Interviewer: An arginine stands out among the small alanines of one helix in our target, ribosomal RNA small subunit methyltransferase G from Deinococcaceae.

The target sequence is: MKQSYSDLVRTYAGTLDLFGPQVLSEWATHEATAQRYADELPSGTTLLDLGTGGGLPGMVIAESRPDVTVILCERRARRAAFLKLAVAKLGFRNAHVFARDVRQYQQPVEWIAAQAVGELPILLELVRHIVPARWFLLTRRPRTWYAPQELMGFRITARREPLDEQHDLVILTFTAKEAAS

The starting 72-residue minibinder is: MTEKERKQAEALVEIFKDYIKVELGLPDDSKITYKNNSFILADGEKFSLREVAKSLNFDEDQIEFFEALLKR

Structure prediction before any mutation:
Amino acid sequence: MKQSYSDLVRTYAGTLDLFGPQVLSEWATHEATAQRYADELPSGTTLLDLGTGGGLPGMVIAESRPDVTVILCERRARRAAFLKLAVAKLGFRNAHVFARDVRQYQQPVEWIAAQAVGELPILLELVRHIVPARWFLLTRRPRTWYAPQELMGFRITARREPLDEQHDLVILTFTAKEAAS
Amino acid sequence: MTEKERKQAEALVEIFKDYIKVELGLPDDSKITYKNNSFILADGEKFSLREVAKSLNFDEDQIEFFEALLKR
């Protein structure tokens, strides 16, 4: 009998403080949202899930998209231990846990998911050392939220996919202004 | 140590036991004892917490964190 990521969350999430109680009570909704991230990814890409926490959206992506490589970035040791067990137990060959501050990650990455990370300037400061001249951010934002047209040397364009009445999945394309001149 | 912290430590010990079972191909109901910061299998084979955490690619300060939190 094959276990799922959801099965492991049910076993461990309450005890290890992986997610808040509201996330757990609405698990199917959060799992469906994570699938929407997965649906946007090209075949054969590497995705860095910045601040994955207990594994959203990254573990759902890894489970549903074996053709995508997922870097699960989570510095908190308890959550990282759960993620490493989950990857091993579920047999995910496409998922790798980076259990350190993302500023120590040194491999270039074009696709980043950041569901629980705050404002764009802070996020860009965290990942600037590993993103190329053109890269993509997937992030869940309120429908009323706007990306700036430019930030810290990048021009930004946005595409939005509705998630519910209050939120969109926002796909941002960052292009270095030097490359666009 | 708070009751929340103690329950988290107990859950982490179980996570490390489950990892050992996966890596060694053992049944889910295999008995592993945790004592003196070491995991002891039914056949007497022993792995320190440090060895298991290194197999999971934790770095030194994370291993020290686990050794302190899971001290027995």

How do they meet?

Designer: The binder's first helix lies across the target's Leu16, Leu85 and that arginine, Arg78. Its other helices and their connecting loop reach target Ala77, Lys84 and Arg100. All structures here are modelled, and the binding effects are computed from them rather than measured.

Interviewer: Would the binder edits Ala11Phe and Phe58Trp together help or hurt the interaction?

Designer: Hurt, badly, the predictions say. Ala11 originally rests against target Thr15 and Leu16, and Phe58 against target Ala80, Ala81, Lys84 and Ala99. With both enlarged, no reliable binding arrangement emerges. Crowding is plausible, but either edit could be responsible.

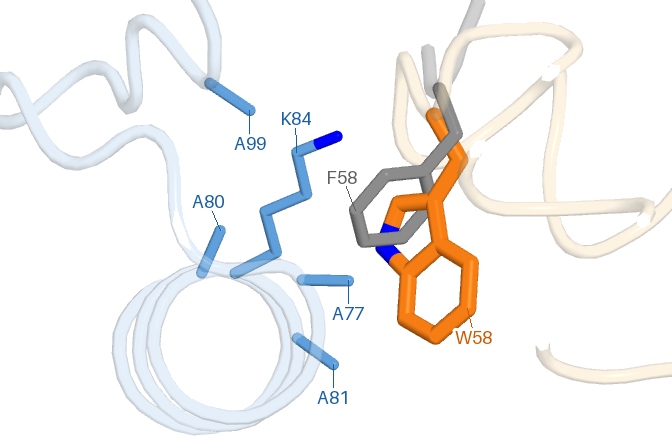
Phe58Trp near target Ala80, Ala81 and Lys84, with the old side chain gray, the new one orange and target residues blue. Each close-up shows one of several predicted models, with close polar atoms joined by dashes; a bond that most other predictions lack is treated as absent in the text.

Interviewer: Say whether Asp18Glu with Leu69Met raises predicted binding.

Designer: It does, and this design becomes the current lead. The longer Glu18 trades a hydrogen bond to target Tyr12 for a salt bridge with target Lys89. In the third helix, Met69 reaches target Arg78, where leucine had no lasting contact. Either edit, or both, may supply the gain.

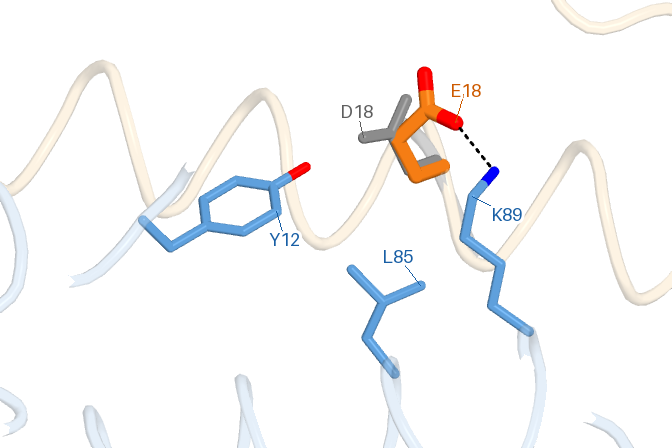
Asp18Glu beside target Tyr12, Leu85 and Lys89.

Interviewer: Does Gln62Asp strengthen or weaken the complex?

Designer: It greatly weakens the modelled complex. Gln62, in the third helix, hydrogen-bonds to the target backbone at Arg75 and Ala99. Aspartate only grazes the surface, probably because it is shorter and lacks the amide's hydrogen-bond donor.

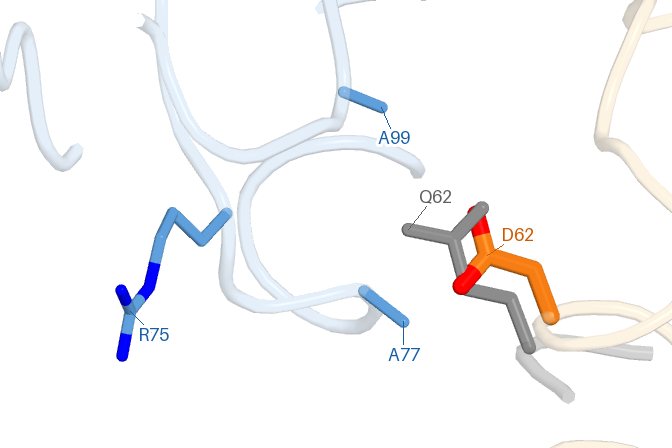
Gln62Asp near target Arg75, Ala77 and Ala99.

Interviewer: Would Leu12Gly help or hurt?

Designer: Hurt, by prediction. Leu12 nestles against target Leu16 and Arg78, while glycine hardly reaches Leu16. That removes nonpolar contact, and glycine may also loosen the first helix.

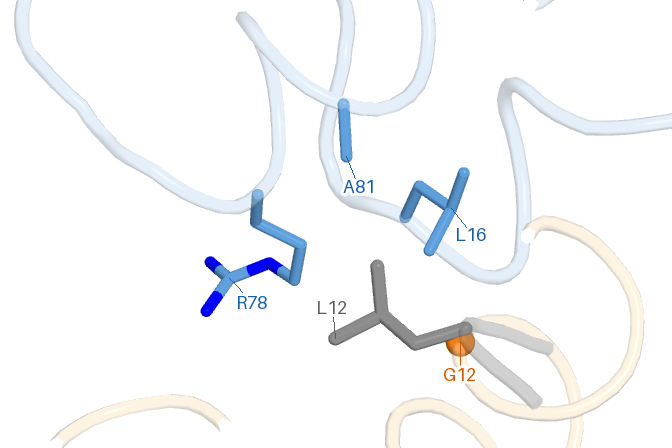
Leu12Gly facing target Leu16, Arg78 and Ala81.

Interviewer: Say whether Phe66Tyr raises binding.

Designer: It doesn't; it lowers predicted binding. The ring stays on target Ala77 and adds a hydrogen bond to its backbone. However, despite gains elsewhere, the binder's Gln62 loses target Arg75 and its Phe65 loses target Arg78. Accommodating the hydroxyl may shift the third helix.

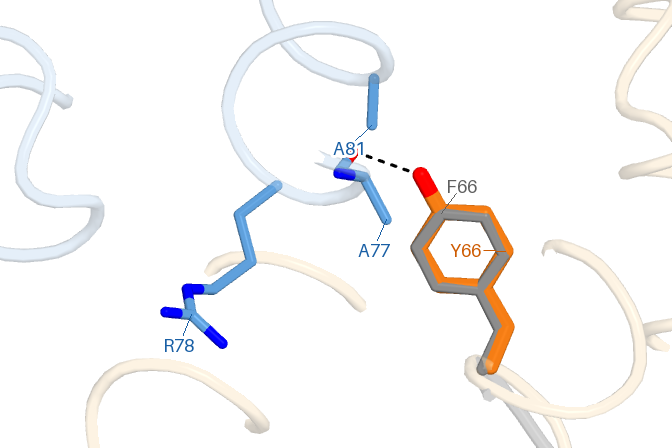
Phe66Tyr beside target Ala77, Arg78 and Ala81.

Interviewer: Does Phe65Tyr, next door, strengthen or weaken the complex?

Designer: Strengthens it in the model, so the edit joins the current lead. Both rings lie against target Ala77 and Arg78. The binder's Asp59 gains contact with target Arg100, while its Gln62 lets go of target Arg75. A hydroxyl may suit the nearby arginine, though these contacts don't settle the reason.

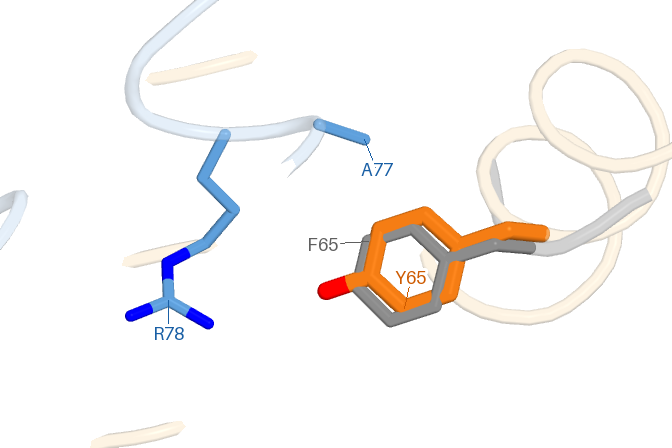
Phe65Tyr with target Ala77 and Arg78.

Interviewer: Would Glu18Tyr with Gln62Asp help or hurt?

Designer: They are predicted to hurt severely. Tyr18 still touches target Leu85 and Lys89 but cannot form the salt bridge. Asp62 gains a bridge to target Arg75, yet gives up the backbone bond to target Ala99. Gln62Asp was already costly alone, so the tyrosine's share is unclear.

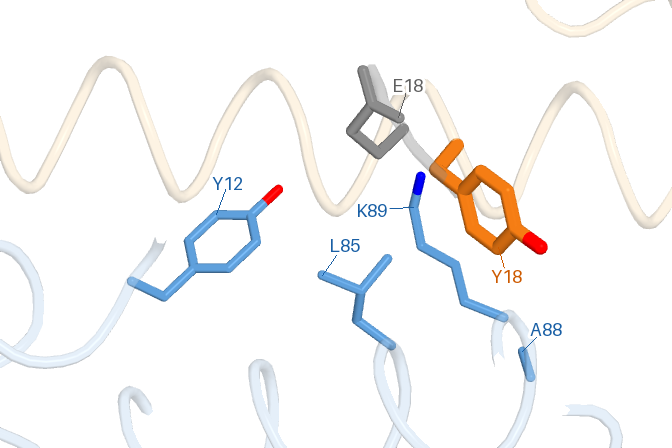
Glu18Tyr near target Tyr12, Leu85 and Lys89.

Interviewer: Say whether Tyr19Lys raises binding.

Designer: It doesn't; computed binding falls. Tyr19, in the first helix, sits on target Ala88, and lysine also reaches target Lys84 and Leu85. But the binder's Val22 and Leu56 lose packing against target Lys89 and Lys84, respectively. Another positive charge may be unwelcome near those lysines.

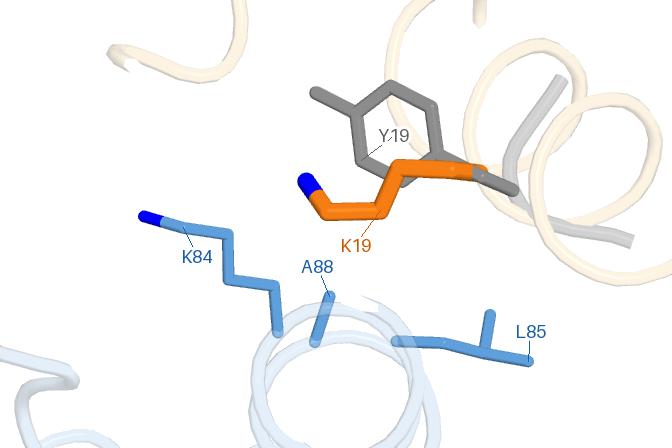
Tyr19Lys facing target Lys84, Leu85 and Ala88.

Interviewer: Do Ala11Gly and Leu12Phe strengthen or weaken the complex?

Designer: Weaken it sharply, as modelled. Phe12 keeps leucine's partners and adds target Ala81 and Leu85, but the binder's Ile15 loses its contact with that alanine. Gly11 merely brushes target Thr15 and Leu16. The ring may displace its neighbour, or glycine may soften the helix; this pair can't distinguish them.

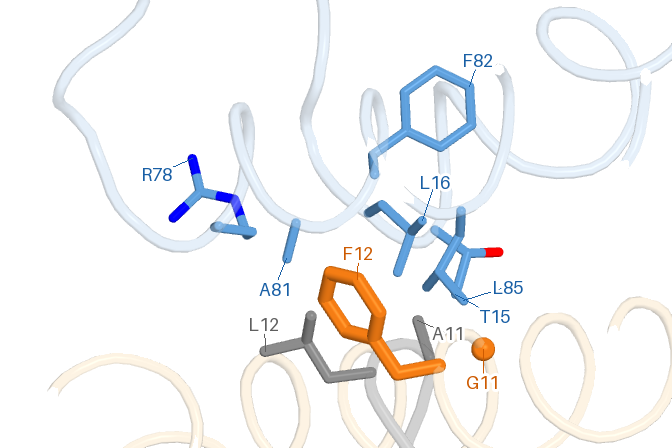
Leu12Phe and Ala11Gly near target Thr15, Leu16, Arg78 and Ala81.

Interviewer: Would Glu18Asp with Val22Ala help or hurt?

Designer: The expected effect is to hurt a great deal. Asp18 recovers the hydrogen bond to target Tyr12 but forfeits the bridge to target Lys89. Val22 covers target Ala88 and Lys89, whereas alanine scarcely reaches the lysine. Loosening both holds on that residue may explain the drop.

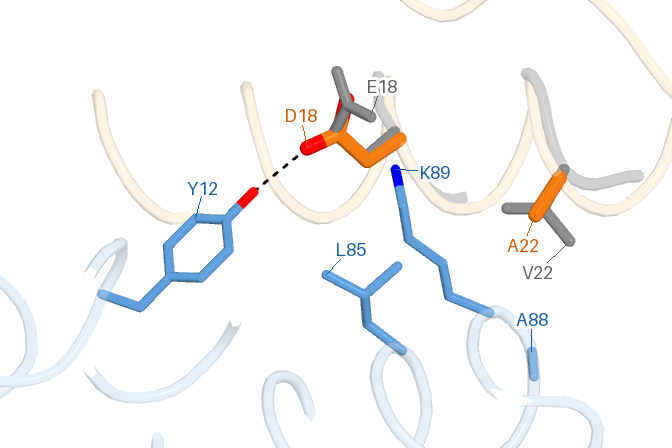
Glu18Asp and Val22Ala beside target Tyr12, Leu85, Ala88 and Lys89.

Interviewer: Say whether Lys4Tyr with Gln8Trp raises binding.

Designer: It doesn't; predicted binding drops steeply. Target Asp17 has a salt bridge from Lys4 and a hydrogen bond from Gln8. Afterwards, Tyr4 offers a hydrogen bond and Trp8 only packing, against target Leu16, Asp17 and Arg78. The binder's Leu12 also loses target Leu16. The aromatic pair seems poorly matched to a carboxylate.

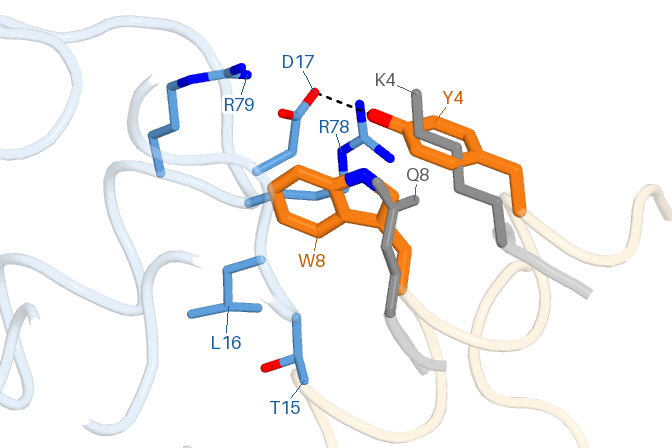
Gln8Trp and Lys4Tyr around target Leu16, Asp17 and Arg78.

Interviewer: Does Asp61Glu strengthen or weaken the complex?

Designer: Neither, in the predictions, so the current lead keeps aspartate. Asp61, in the third helix, forms a salt bridge with target Arg100, while glutamate finds no consistent partner. New contacts elsewhere, including a backbone hydrogen bond between binder Asn57 and that arginine, may compensate.

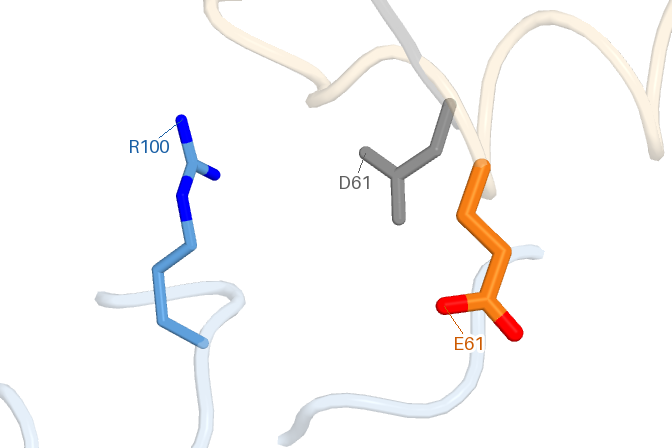
Asp61Glu near target Arg100.

Interviewer: Would Lys4Glu help or hurt?

Designer: It hurts the computed interaction. The salt bridge to target Asp17 disappears, and glutamate makes no stable contact in its place. Like charges probably keep the two apart.

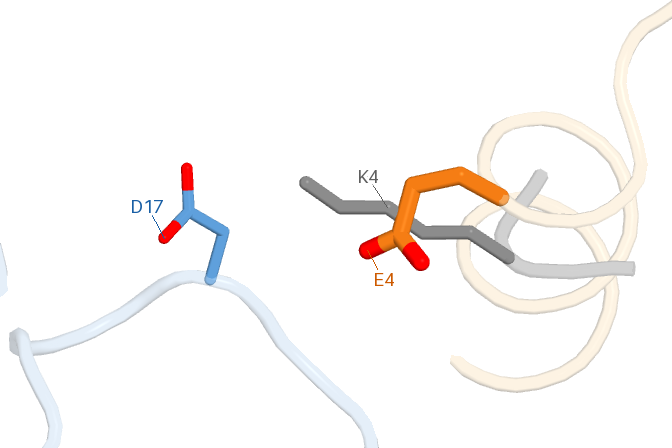
Lys4Glu near target Asp17.

Interviewer: Say whether Phe58Ile raises binding.

Designer: It doesn't; modelled binding is much lower. From the binder's loop, Phe58 spreads over target Ala80, Ala81 and Lys84, but isoleucine only skims the lysine. The small alanines apparently leave room that a ring fills and a shorter, branched chain cannot.

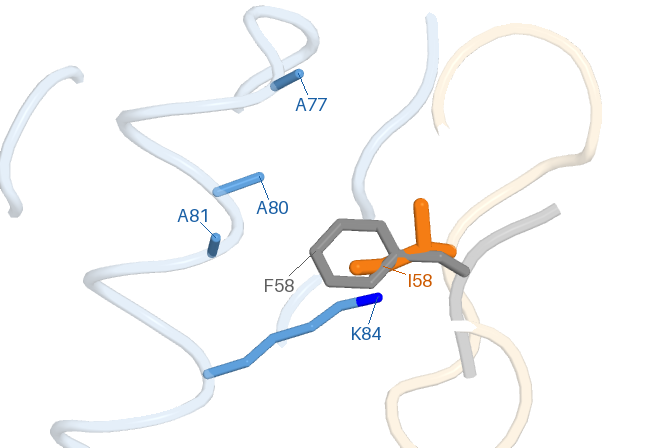
Phe58Ile beside target Ala80, Ala81 and Lys84.

Interviewer: Does Gln62Ser strengthen or weaken the complex?

Designer: Weakens it, by prediction. The backbone bond to target Ala99 goes, leaving a faint contact with target Ala77. Serine can hydrogen-bond, but is probably too short here.

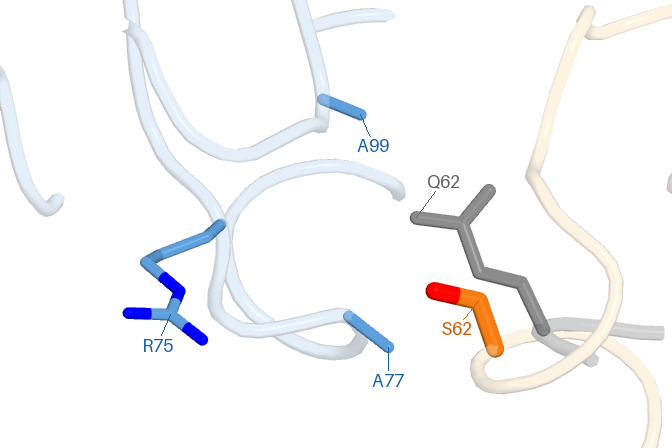
Gln62Ser near target Arg75, Ala77 and Ala99.

Interviewer: Would Gln62Leu help or hurt?

Designer: Hurt, heavily, in the model. Leucine reaches target Ala99, but its side chain cannot hydrogen-bond there. Alongside serine and aspartate, this suggests the position needs both length and a suitable polar tip.

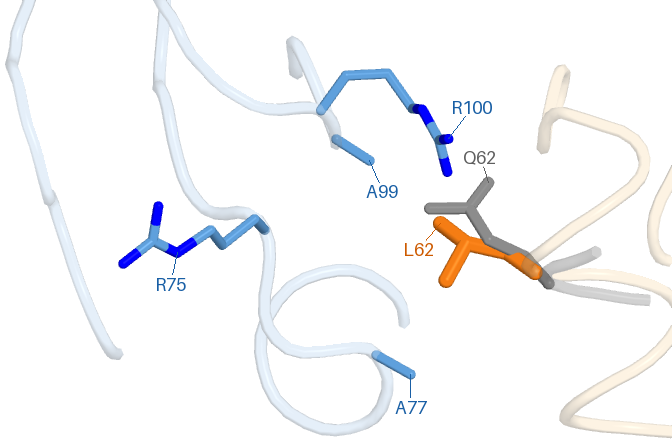
Gln62Leu near target Arg75, Ala99 and Arg100.

Interviewer: Say whether Leu56Met raises predicted binding.

Designer: It does, and the current lead takes the edit. In the second helix, either residue leans on target Lys84 and makes a backbone hydrogen bond to it. The binder's Tyr19 now also touches target Leu85. Flexible methionine may let its surroundings settle more closely.

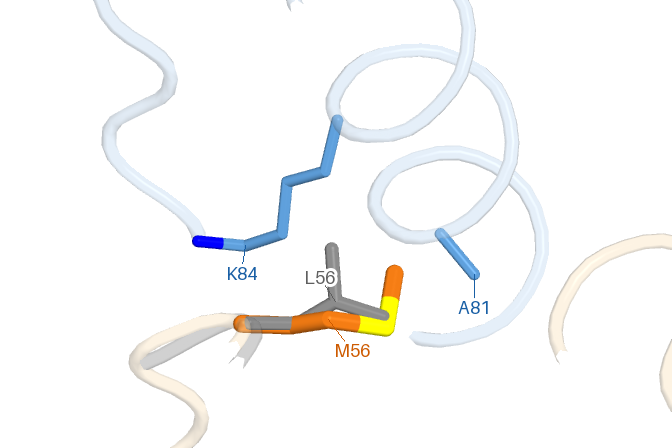
Leu56Met beside target Ala81 and Lys84.

Interviewer: Which design is best overall?

Designer: The one carrying Asp18Glu, Leu56Met, Phe65Tyr and Leu69Met, which is predicted to bind far better than the start. Its interface is modelled with confidence and includes a hydrogen bond from Tyr65 to target Arg78.

Its sequence is: MTEKERKQAEALVEIFKEYIKVELGLPDDSKITYKNNSFILADGEKFSLREVAKSMNFDEDQIEYFEAMLKR

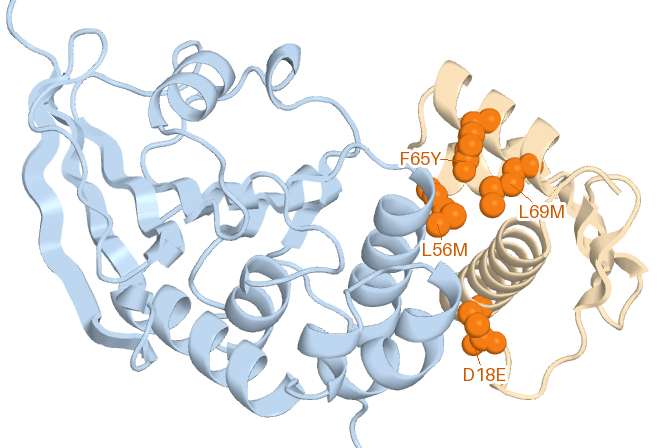
The final complex, with the target pale blue, the binder pale orange and side chains that differ from the start as orange spheres.

Interviewer: What does this target want from a binder?

Designer: The predictions favor a nonpolar centre. On the binder, that means Ala11, Leu12 and Ile15 along the first helix, Phe58 over the target's alanines, and Phe66 without a hydroxyl. They also favor Tyr65 and Met69 around target Arg78, Met56 at target Lys84, and Tyr19 and Val22 by target Ala88.

Around that centre, they prefer matched polar partners: Lys4 and Gln8 for target Asp17, Glu18 for target Lys89, and especially Gln62 for the backbone of target Ala99. Ile15 is never varied, and positions 8, 11, 18, 22 and 69 change only in pairs, so those preferences are less certain.

They argue against glycine in the first helix, like charges facing each other, losing the ring at 58 or the amide at 62, and assuming that a bulkier side chain or an extra contact means a better fit.